# Mutational analysis of an antibody Fv designed against protein RibT

Target, protein RibT: MLIRYKKSYEKIAMGLLSFVPSEKEIKVLLQTIRKYEEDEKWQLFLWKNGDDIIGVVGIHFKNDHEAEIEHISVNPSYRAQGVGRAIILALGTALGEDVRVVPSAAIKSYFENCFREEEKETKD

Starting Fv (heavy chain H:, light chain L:, each numbered sequentially): VH: QVQLKQSGAELVRPGASVKLSCKASGYTFTSFDMNWLKKRPGQGLEWIARIDLGTGKLYYNENFKDKATLTAEKSSSNVYMQLSSLTSEDSAVYFCARYPIVPLLFYNDDYHVWGTGTTVTVSS VL: DIVMTQSQKFMSTSGGDRVSITCKTSQNVFFNLAWFQQKPGQSPKLLIYSEDDRATGVSDRFTGSGSGTEFIFTISYAQSEDLADYFCHQSLSTPLTFGAGTKLELK

Predicted starting complex, target first:
Amino acid sequence: MLIRYKKSYEKIAMGLLSFVPSEKEIKVLLQTIRKYEEDEKWQLFLWKNGDDIIGVVGIHFKNDHEAEIEHISVNPSYRAQGVGRAIILALGTALGEDVRVVPSAAIKSYFENCFREEEKETKD
Amino acid sequence: QVQLKQSGAELVRPGASVKLSCKASGYTFTSFDMNWLKKRPGQGLEWIARIDLGTGKLYYNENFKDKATLTAEKSSSNVYMQLSSLTSEDSAVYFCARYPIVPLLFYNDDYHVWGTGTTVTVSS
Amino acid sequence: DIVMTQSQKFMSTSGGDRVSITCKTSQNVFFNLAWFQQKPGQSPKLLIYSEDDRATGVSDRFTGSGSGTEFIFTISYAQSEDLADYFCHQSLSTPLTFGAGTKLELK
């Protein structure tokens, strides 16, 4: 279930973002979360599974019709279960039919792998 | 300053047509969609149609597709709505409104601008 | 079409009390839910967007809550300037739709 980031989720959101290679340093991670908090063109969402928050996706609105995925991460314990694909599909639904969701360059490989139909291989 | 100036009140006969105008100023006209809405006393707002001023794409409420026709004149920053085959049910206040498709971009009032309304009275 | 239902057509206040208005949607609108205020002879005014964010310059007496298909708009201490029509709006899909409105009146 996709939910909006709120300040009350800061700790878990930072934990999930820290799995993204570019966000491993605490100073970088803090800058990233502040950007999502302070710039309304940068929006962060969380993926809730029951009572657990197991995923995070961040987007940058390039304009009123295009949202670019800048960050995506799934809790390692839930990987290879199609969670990344579910997050991307839910994001597209929640933003509405008039908004295109596209990967950033850094996310492109991850994005394409989420939609491969080869065996049960899904990369989070 | 961002403004939407609407044409003056209209008193018209049943069966006639009327063309309402909405002049935008204070921003780049083609950067935002323009909406038209209807308000009758004691009833909720009804969304009539939207025009994407960058592409010219039109979106109509099915209930108004045979009633309303949207056009735009980019050189004068005007959007028009023609109402045809008027009946007493068309007596209302009509608003033009500029607002983003994605509500997450409502970070200030500059994105959410309404015209002052045009009263149309259909009298027999 | 996404149907927006405000079951209360009228609400009364004695002033200074807490007022809550419910909006139910016929399907999940996620966070694409806004609340507007409209006074007679005026254009609608955005109060709450993205389910619970206040528009610029809107008093913190106004709050939004809820998610999915059920949303609540609350005035913590109703004042005379709050006497108006209030309605919810979904922006997820066309046709864009509105609640029928709830009129806040003096008791």
């Amino acid at each position: 279930m996709l939910i909006r980031y709120k300040k009350s989720y800061e700790k878990i959101a930072m934990g999930l973002l820290s799995f993204v290679p570019s966000e491993k340093e605490i100073k970088v991670l803090l800058q990233t979360i502040r950007k999502y908090e302070e710039d309304e063109k940068w929006q962060l969402f969380l993926w809730k599974n029951g009572d657990d928050i197991i995923g995070v996706v961040g987007i940058h609105f390039k304009n009123d019709h295009e949202a670019e995925i800048e960050h995506i991460s799934v809790n390692p314990s839930y990987r290879a279960q199609g969670v990344g694909r579910a997050i991307i599909l839910a994001l597209g639904t929640a933003l509405g039919e008039d908004v295109r969701v596209v990967p950033s360059a850094a996310i492109k490989s991850y994005f394409e792998n989420c939609f491969r139909e080869e065996e049960k291989e899904t990369k989070d | 300053q961002v403004q939407l100036k609407q044409s003056g009140a209209e008193l018209v006969r049943p069966g006639a047509s009327v063309k309402l105008s909405c002049k935008a100023s204070g921003y780049t006209f083609t950067s935002f969609d323009m909406n038209w809405l209807k308000k009758r006393p004691g009833q909720g707002l009804e969304w009539i149609a939207r025009i994407d001023l960058g592409t010219g794409k039109l979106y109509y409420n099915e209930n108004f597709k045979d009633k309303a026709t949207l056009t735009a004149e980019k050189s004068s920053s005007n959007v028009y709505m023609q109402l045809s085959s008027l009946t007493s049910e068309d007596s209302a206040v009509y608003f033009c409104a500029r607002y983003p498709i994605v509500p997450l971009l409502f970070y200030n009032d500059d994105y959410h601008v309404w015209g002052t309304g045009t009263t149309v009275t259909v009298s027999s | 079409d996404i149907v927006m239902t405000q079951s209360q057509k009228f609400m009364s206040t004695s002033g200074g009390d807490r007022v809550s208005i419910t909006c139910k949607t016929s399907q999940n609108v996620f966070f694409n839910l806004a609340w507007f205020q409209q006074k007679p002879g005026q254009s609608p005014k955005l109060l709450i967007y993205s389910e619970d964010d206040r528009a610029t310059g809107v008093s913190d007496r106004f709050t939004g809550s809820g998610s999915g298909t059920e949303f609540i708009f609350t005035i913590s201490y109703a004042q005379s300037e709050d006497l108006a029509d209030y309605f919810c709006h979904q922006s997820l899909s066309t046709p864009l739709t509105f609640g029928a409105g709830t009129k806040l009146e003096l008791k």

All structures and effects on binding were predicted computationally, and none was measured.

## Step 1. L:L92→A

The mutation L:L92→A shortened a CDR-L3 leucine that rested against A94, in a helix of the target. Once it was introduced, the predicted interaction weakened sharply relative to the starting design, which remained the template.

The variant could not be placed reliably on the target, so its contacts were unknown. Alanine probably lacked the reach to cover the small, nonpolar side chain of target A94.

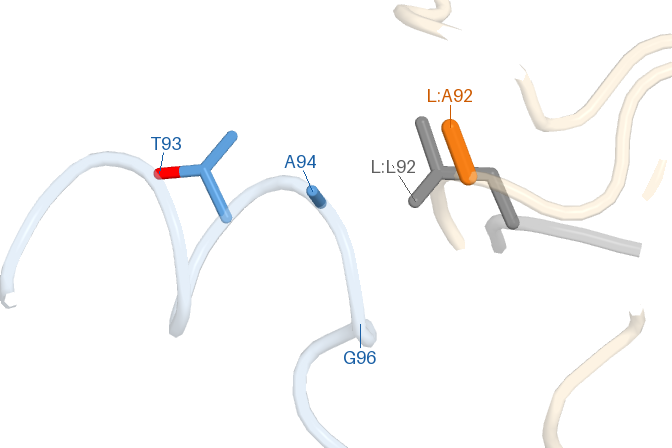
L:L92→A beside target T93, A94 and G96, with the old side chain in gray, the new one in orange and target residues in blue. These views use one predicted model apiece and draw its polar contacts as dashes; the text follows the consensus of the predictions, so the two can differ.

## Step 2. L:F31→Y

L:F31→Y added a hydroxyl to a CDR-L1 ring that contacted target R4, F45, A94 and L95. When it was introduced into the template, predicted binding declined steeply, and phenylalanine was retained.

No dependable binding geometry emerged. Because the original ring lay among mostly nonpolar residues, the hydroxyl may have crowded them or been buried without a hydrogen-bond partner.

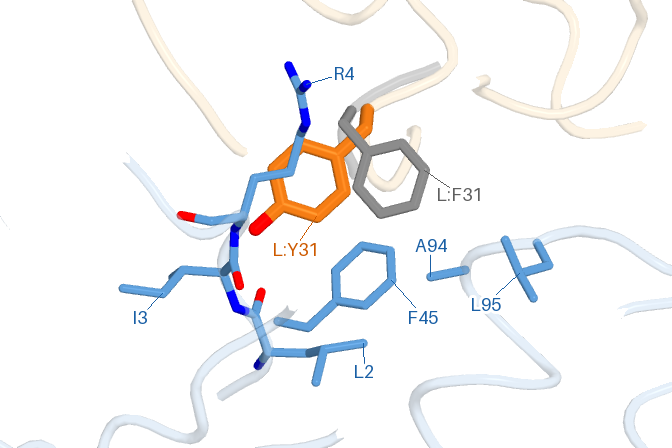
L:F31→Y, overlaid on the template's pose, among target residues including R4, F45, A94 and L95.

## Step 3. L:F30→N/L:D53→Y

In the template, L:F30 of CDR-L1 lay on target T93 and A94, while L:D53 of CDR-L2 formed salt bridges with target R4 and K6. What L:F30→N/L:D53→Y did was greatly reduce predicted binding, and neither mutation was kept.

The modelled complex was too uncertain to interpret. Asparagine offered less nonpolar surface to the helix, and tyrosine lacked the charge to pair with the basic residues. Either loss could have been responsible.

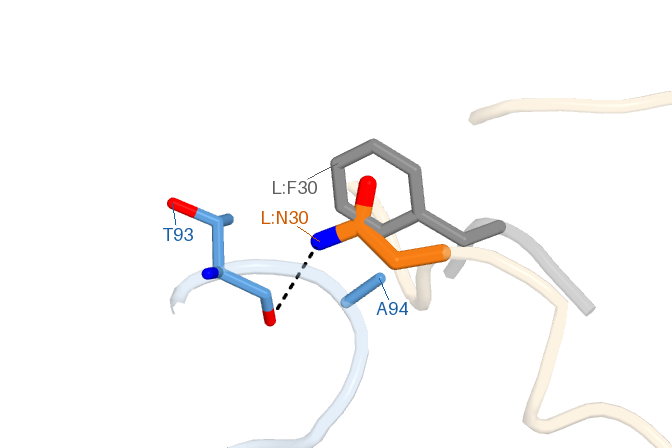
L:F30→N next to target T93 and A94.

## Step 4. H:Y107→L/L:S50→Y

H:Y107→L/L:S50→Y replaced a CDR-H3 tyrosine that leaned on target E40 and a CDR-L2 serine with a backbone hydrogen bond to target R4. The prediction was that the pair weakened binding, so the template was unchanged.

L:Y50 preserved the backbone bond and also pressed against target R4, whereas H:L107 found no lasting partner. Losing the contact with target E40 may have outweighed the added packing, although the bulkier L:Y50 could have carried its own cost.

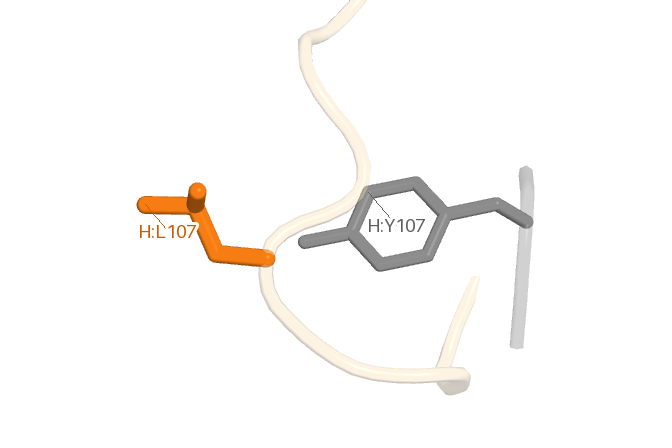
H:Y107→L with the template overlaid on the new pose and no target residue near enough to be drawn.

## Step 5. H:V102→K

H:V102, in CDR-H3, sat against target F61 and V99. With H:V102→K swapped in, the Fv was predicted to bind about as well as the template, and valine was kept.

The lysine contacted target L95 and V99. Its long aliphatic stem plausibly stood in for valine, exchanging one hydrophobic neighbour for another without a net gain.

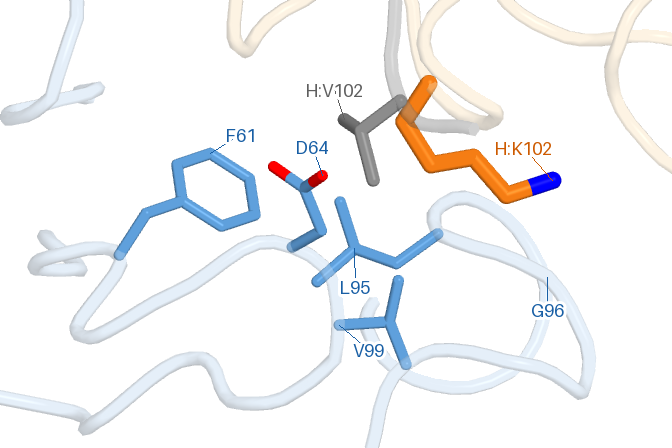
H:V102→K among target F61, D64, L95, G96 and V99.

## Step 6. H:L105→Y/L:L92→K

H:L105→Y/L:L92→K replaced two leucines, one in CDR-H3 touching target F61 and D64, the other touching target A94. What the pair produced was far weaker predicted binding, and it was discarded.

The variant had no well-defined position on the target. As in step 1, a large loss accompanied removal of L:L92, consistent with a need for nonpolar bulk there. The larger H:Y105 might also have fitted poorly.

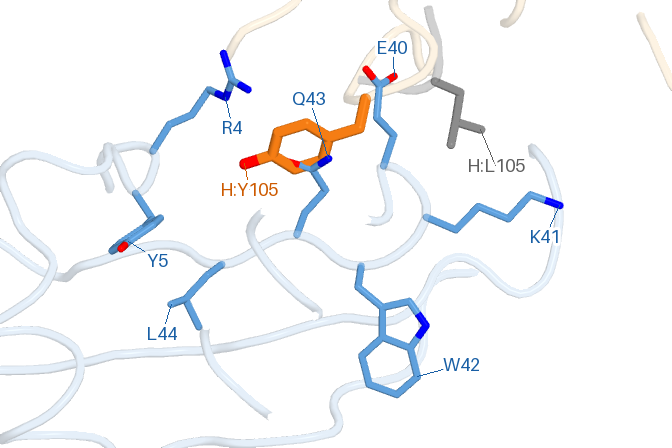
H:L105→Y, overlaid on the template's pose, near target residues including R4, E40, W42 and Q43.

## Step 7. H:V102→H/L:F31→I

H:V102→H/L:F31→I altered the valine on target F61 and V99 together with the ring among target R4, F45, A94 and L95. Once both mutations were introduced, the computed interaction weakened severely, and neither was adopted.

New contacts could not be assigned with confidence. Branched isoleucine may have been a poor substitute for a flat ring at a site already sensitive in step 2, but the effect of the histidine was not separated from it.

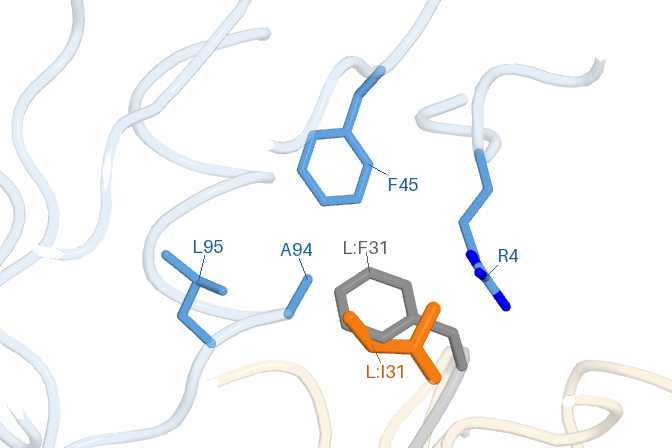
L:F31→I among target R4, F45, A94 and L95.

## Step 8. L:Y49→W

L:Y49→W enlarged a framework residue that only grazed target E40. When it was introduced into the template, predicted binding held roughly steady, and the mutation was not carried forward.

The tryptophan brushed target R4, and neighbouring L:S50 gained a hydrogen bond to that arginine. The position appeared peripheral enough to accept either ring.

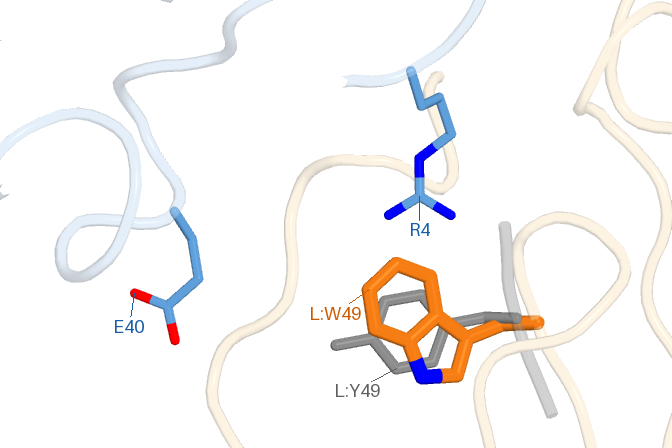
L:Y49→W near target R4 and E40.

## Step 9. L:F30→G/L:D52→E

L:F30→G/L:D52→E removed the ring covering target T93 and A94 and lengthened a CDR-L2 aspartate salt-bridged to target R4 and K6. Its effect was to reduce predicted binding drastically, and the template stood.

No trustworthy arrangement of the complex was obtained. Glycine would have sacrificed packing and could have loosened CDR-L1, while glutamate may have misplaced the charge. Their shares of the loss were unresolved.

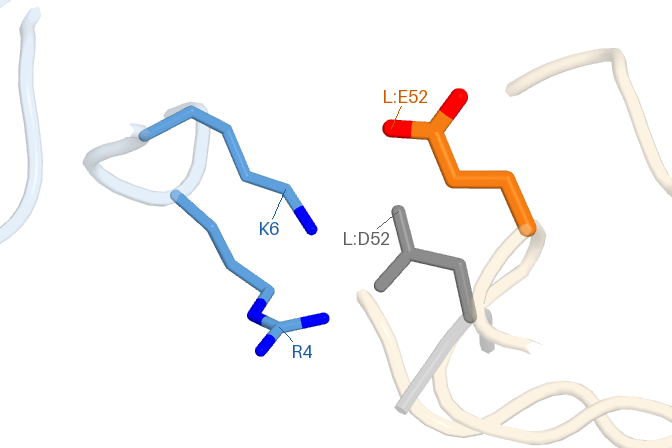
L:D52→E beside target R4 and K6.

## Step 10. H:Y59→S

H:Y59→S trimmed a CDR-H2 tyrosine that had no persistent contact with the target. The calculations suggested that it left binding essentially unchanged, and tyrosine was retained.

Serine likewise made no stable contact, which probably explained the tolerance. Elsewhere, H:V102 gained packing against target D64, and H:D33 approached the similarly charged target D98.

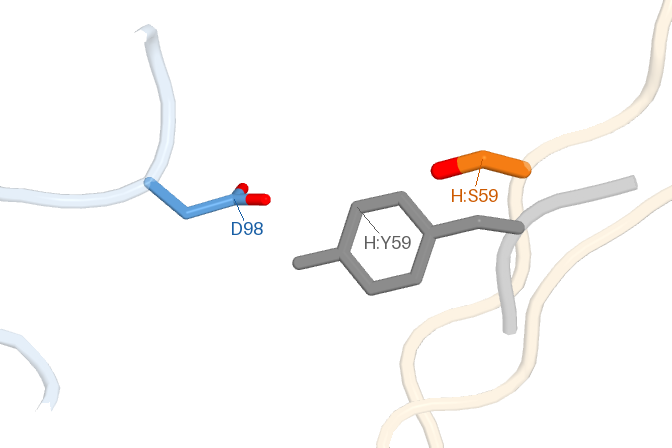
H:Y59→S shown with target D98.

## Step 11. L:D53→E

L:D53→E added one methylene to an acid paired with target R4 and K6. With glutamate swapped in, the Fv ended up a weaker predicted binder, so aspartate stayed.

L:E53 kept both salt bridges and added packing against target R4, while H:D52 gained a hydrogen bond to target H65. These contacts did not explain the decline, though ordering a more flexible side chain may have been costly.

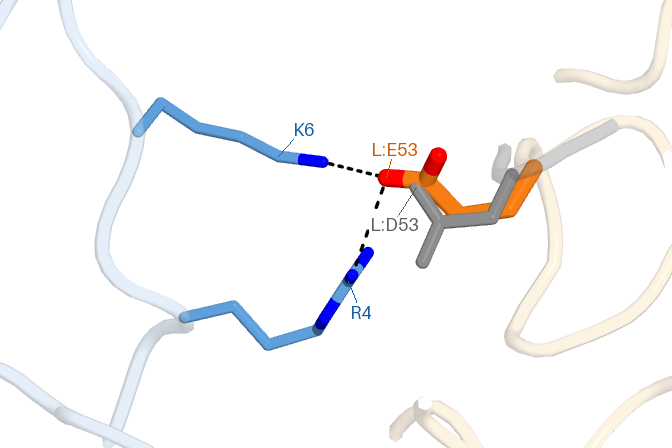
L:D53→E beside target R4 and K6.

## Step 12. H:Y111→R

H:Y111, in CDR-H3, made only glancing contact with target K41. What H:Y111→R produced was tighter predicted binding, and this variant became the template.

The arginine had no consistent partner on the target, so direct contacts did not account for the gain. One possibility was a longer-range attraction to acidic target residues such as E40 and D64.

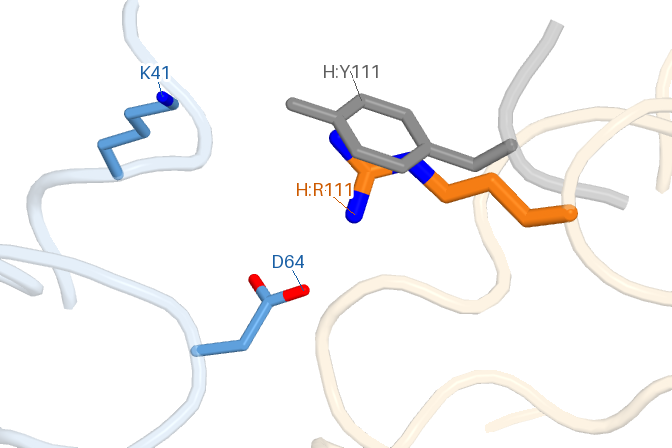
H:Y111→R shown with target K41 and D64.

## Step 13. H:D33→T/L:F30→Y

In the new template, H:D33 of CDR-H1 lay near the negative charge of target D98, and L:F30 covered target T93 and A94. Once H:D33→T/L:F30→Y was introduced, the predicted interaction strengthened, and both mutations joined the template.

L:Y30 kept the old contacts and extended to target L2 and A90, while H:T33 had no sustained contact. H:Y59 settled against target E97, and H:D52 hydrogen-bonded to target H65 but also brought its own charge near target D98. Broader aromatic packing and relief of repulsion at H:D33 were both plausible causes, and neither was isolated.

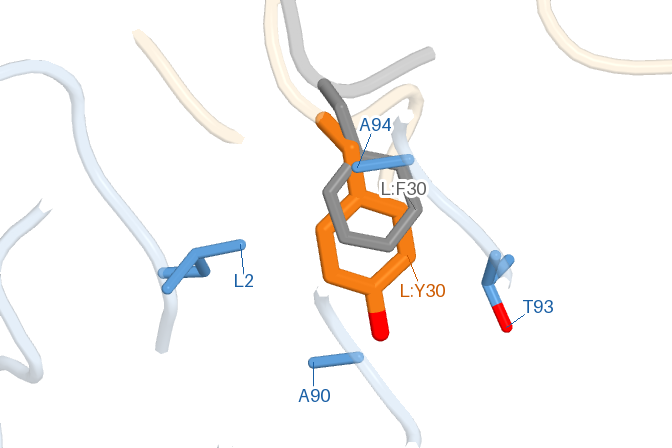
L:F30→Y among target L2, A90, T93 and A94.

## Step 14. H:F106→N/H:H112→Y

H:F106→N/H:H112→Y changed two CDR-H3 residues, the first skimming target E40 and the second lacking any regular target contact. When the pair was introduced into the template, predicted binding improved, and both mutations were carried forward.

H:N106 still only skimmed target E40, H:Y112 gained no steady partner, and a salt bridge between H:R50 and target E97 was lost. The contacts therefore left the improvement unexplained, although an indirect effect on loop shape was possible.

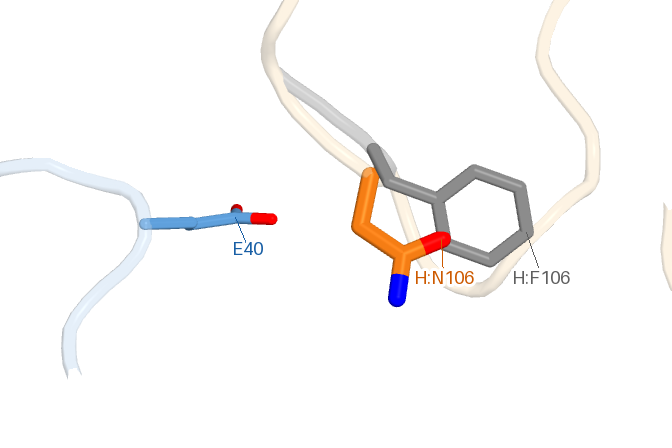
H:F106→N near target E40.

## Step 15. H:D52→N/L:L96→Y

H:D52→N/L:L96→Y neutralized the CDR-H2 aspartate hydrogen-bonded to target H65 and enlarged a CDR-L3 leucine with no stable target contact. What it did, in essence, was leave predicted binding as it was, and it was not adopted.

Neither new residue engaged the target steadily. H:Y59 lost a hydrogen bond to target D98, and H:I101 lost its packing with target D64 and H65. Meanwhile, H:R50 regained its salt bridge with target E97, H:S31 met target D64, and H:L104 reached target F61. These changes may have offset one another.

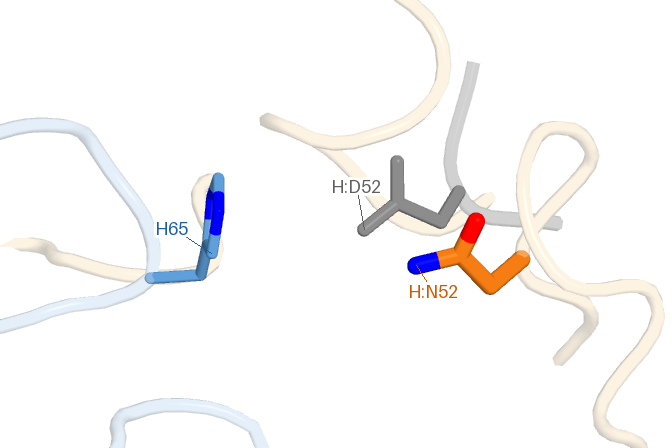
H:D52→N beside target H65.

## Final design and preferences of the target

The best design came from step 14 and carried H:D33→T/H:F106→N/H:Y111→R/H:H112→Y/L:F30→Y. Its complex was modelled with confidence, and its predicted binding was far better than that of the starting Fv.

Final sequence: VH: QVQLKQSGAELVRPGASVKLSCKASGYTFTSFTMNWLKKRPGQGLEWIARIDLGTGKLYYNENFKDKATLTAEKSSSNVYMQLSSLTSEDSAVYFCARYPIVPLLNYNDDRYVWGTGTTVTVSS VL: DIVMTQSQKFMSTSGGDRVSITCKTSQNVYFNLAWFQQKPGQSPKLLIYSEDDRATGVSDRFTGSGSGTEFIFTISYAQSEDLADYFCHQSLSTPLTFGAGTKLELK

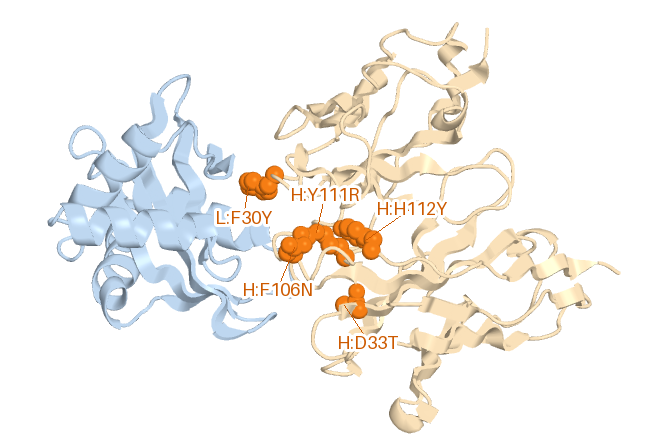
The final complex, with the target in pale blue, the Fv in pale orange and side chains that differ from the start as orange spheres.

The predictions favored aromatic and aliphatic cover around target A94: tyrosine at L:30, phenylalanine at L:31 and leucine at L:92, with L:N32 hydrogen-bonded to the target backbone. At the basic target residues R4 and K6, they favored the short acids L:D52 and L:D53, accompanied by the backbone bond between L:S50 and target R4.

In the heavy chain, nonpolar H:I101, H:V102, H:L104 and H:L105 covered a surface that included target F45, F61 and D64, although lysine was tolerated at H:102. H:R50 and H:Y59 engaged target D98, and H:D52 bonded to target H65, but variants lacking H:Y59 or H:D52 roughly matched their templates. H:R50, H:I101, H:L104 and L:N32 were never varied. Predicted gains also came from CDR-H3 positions with little direct contact, and from the pair that removed the acid at H:33.

The predictions argued most directly against shortening L:L92, adding a hydroxyl to L:F31 and lengthening L:D53. Paired mutations also cautioned, less conclusively, against removing the ring at L:30 or replacing L:S50, L:D52, H:L105 or H:Y107.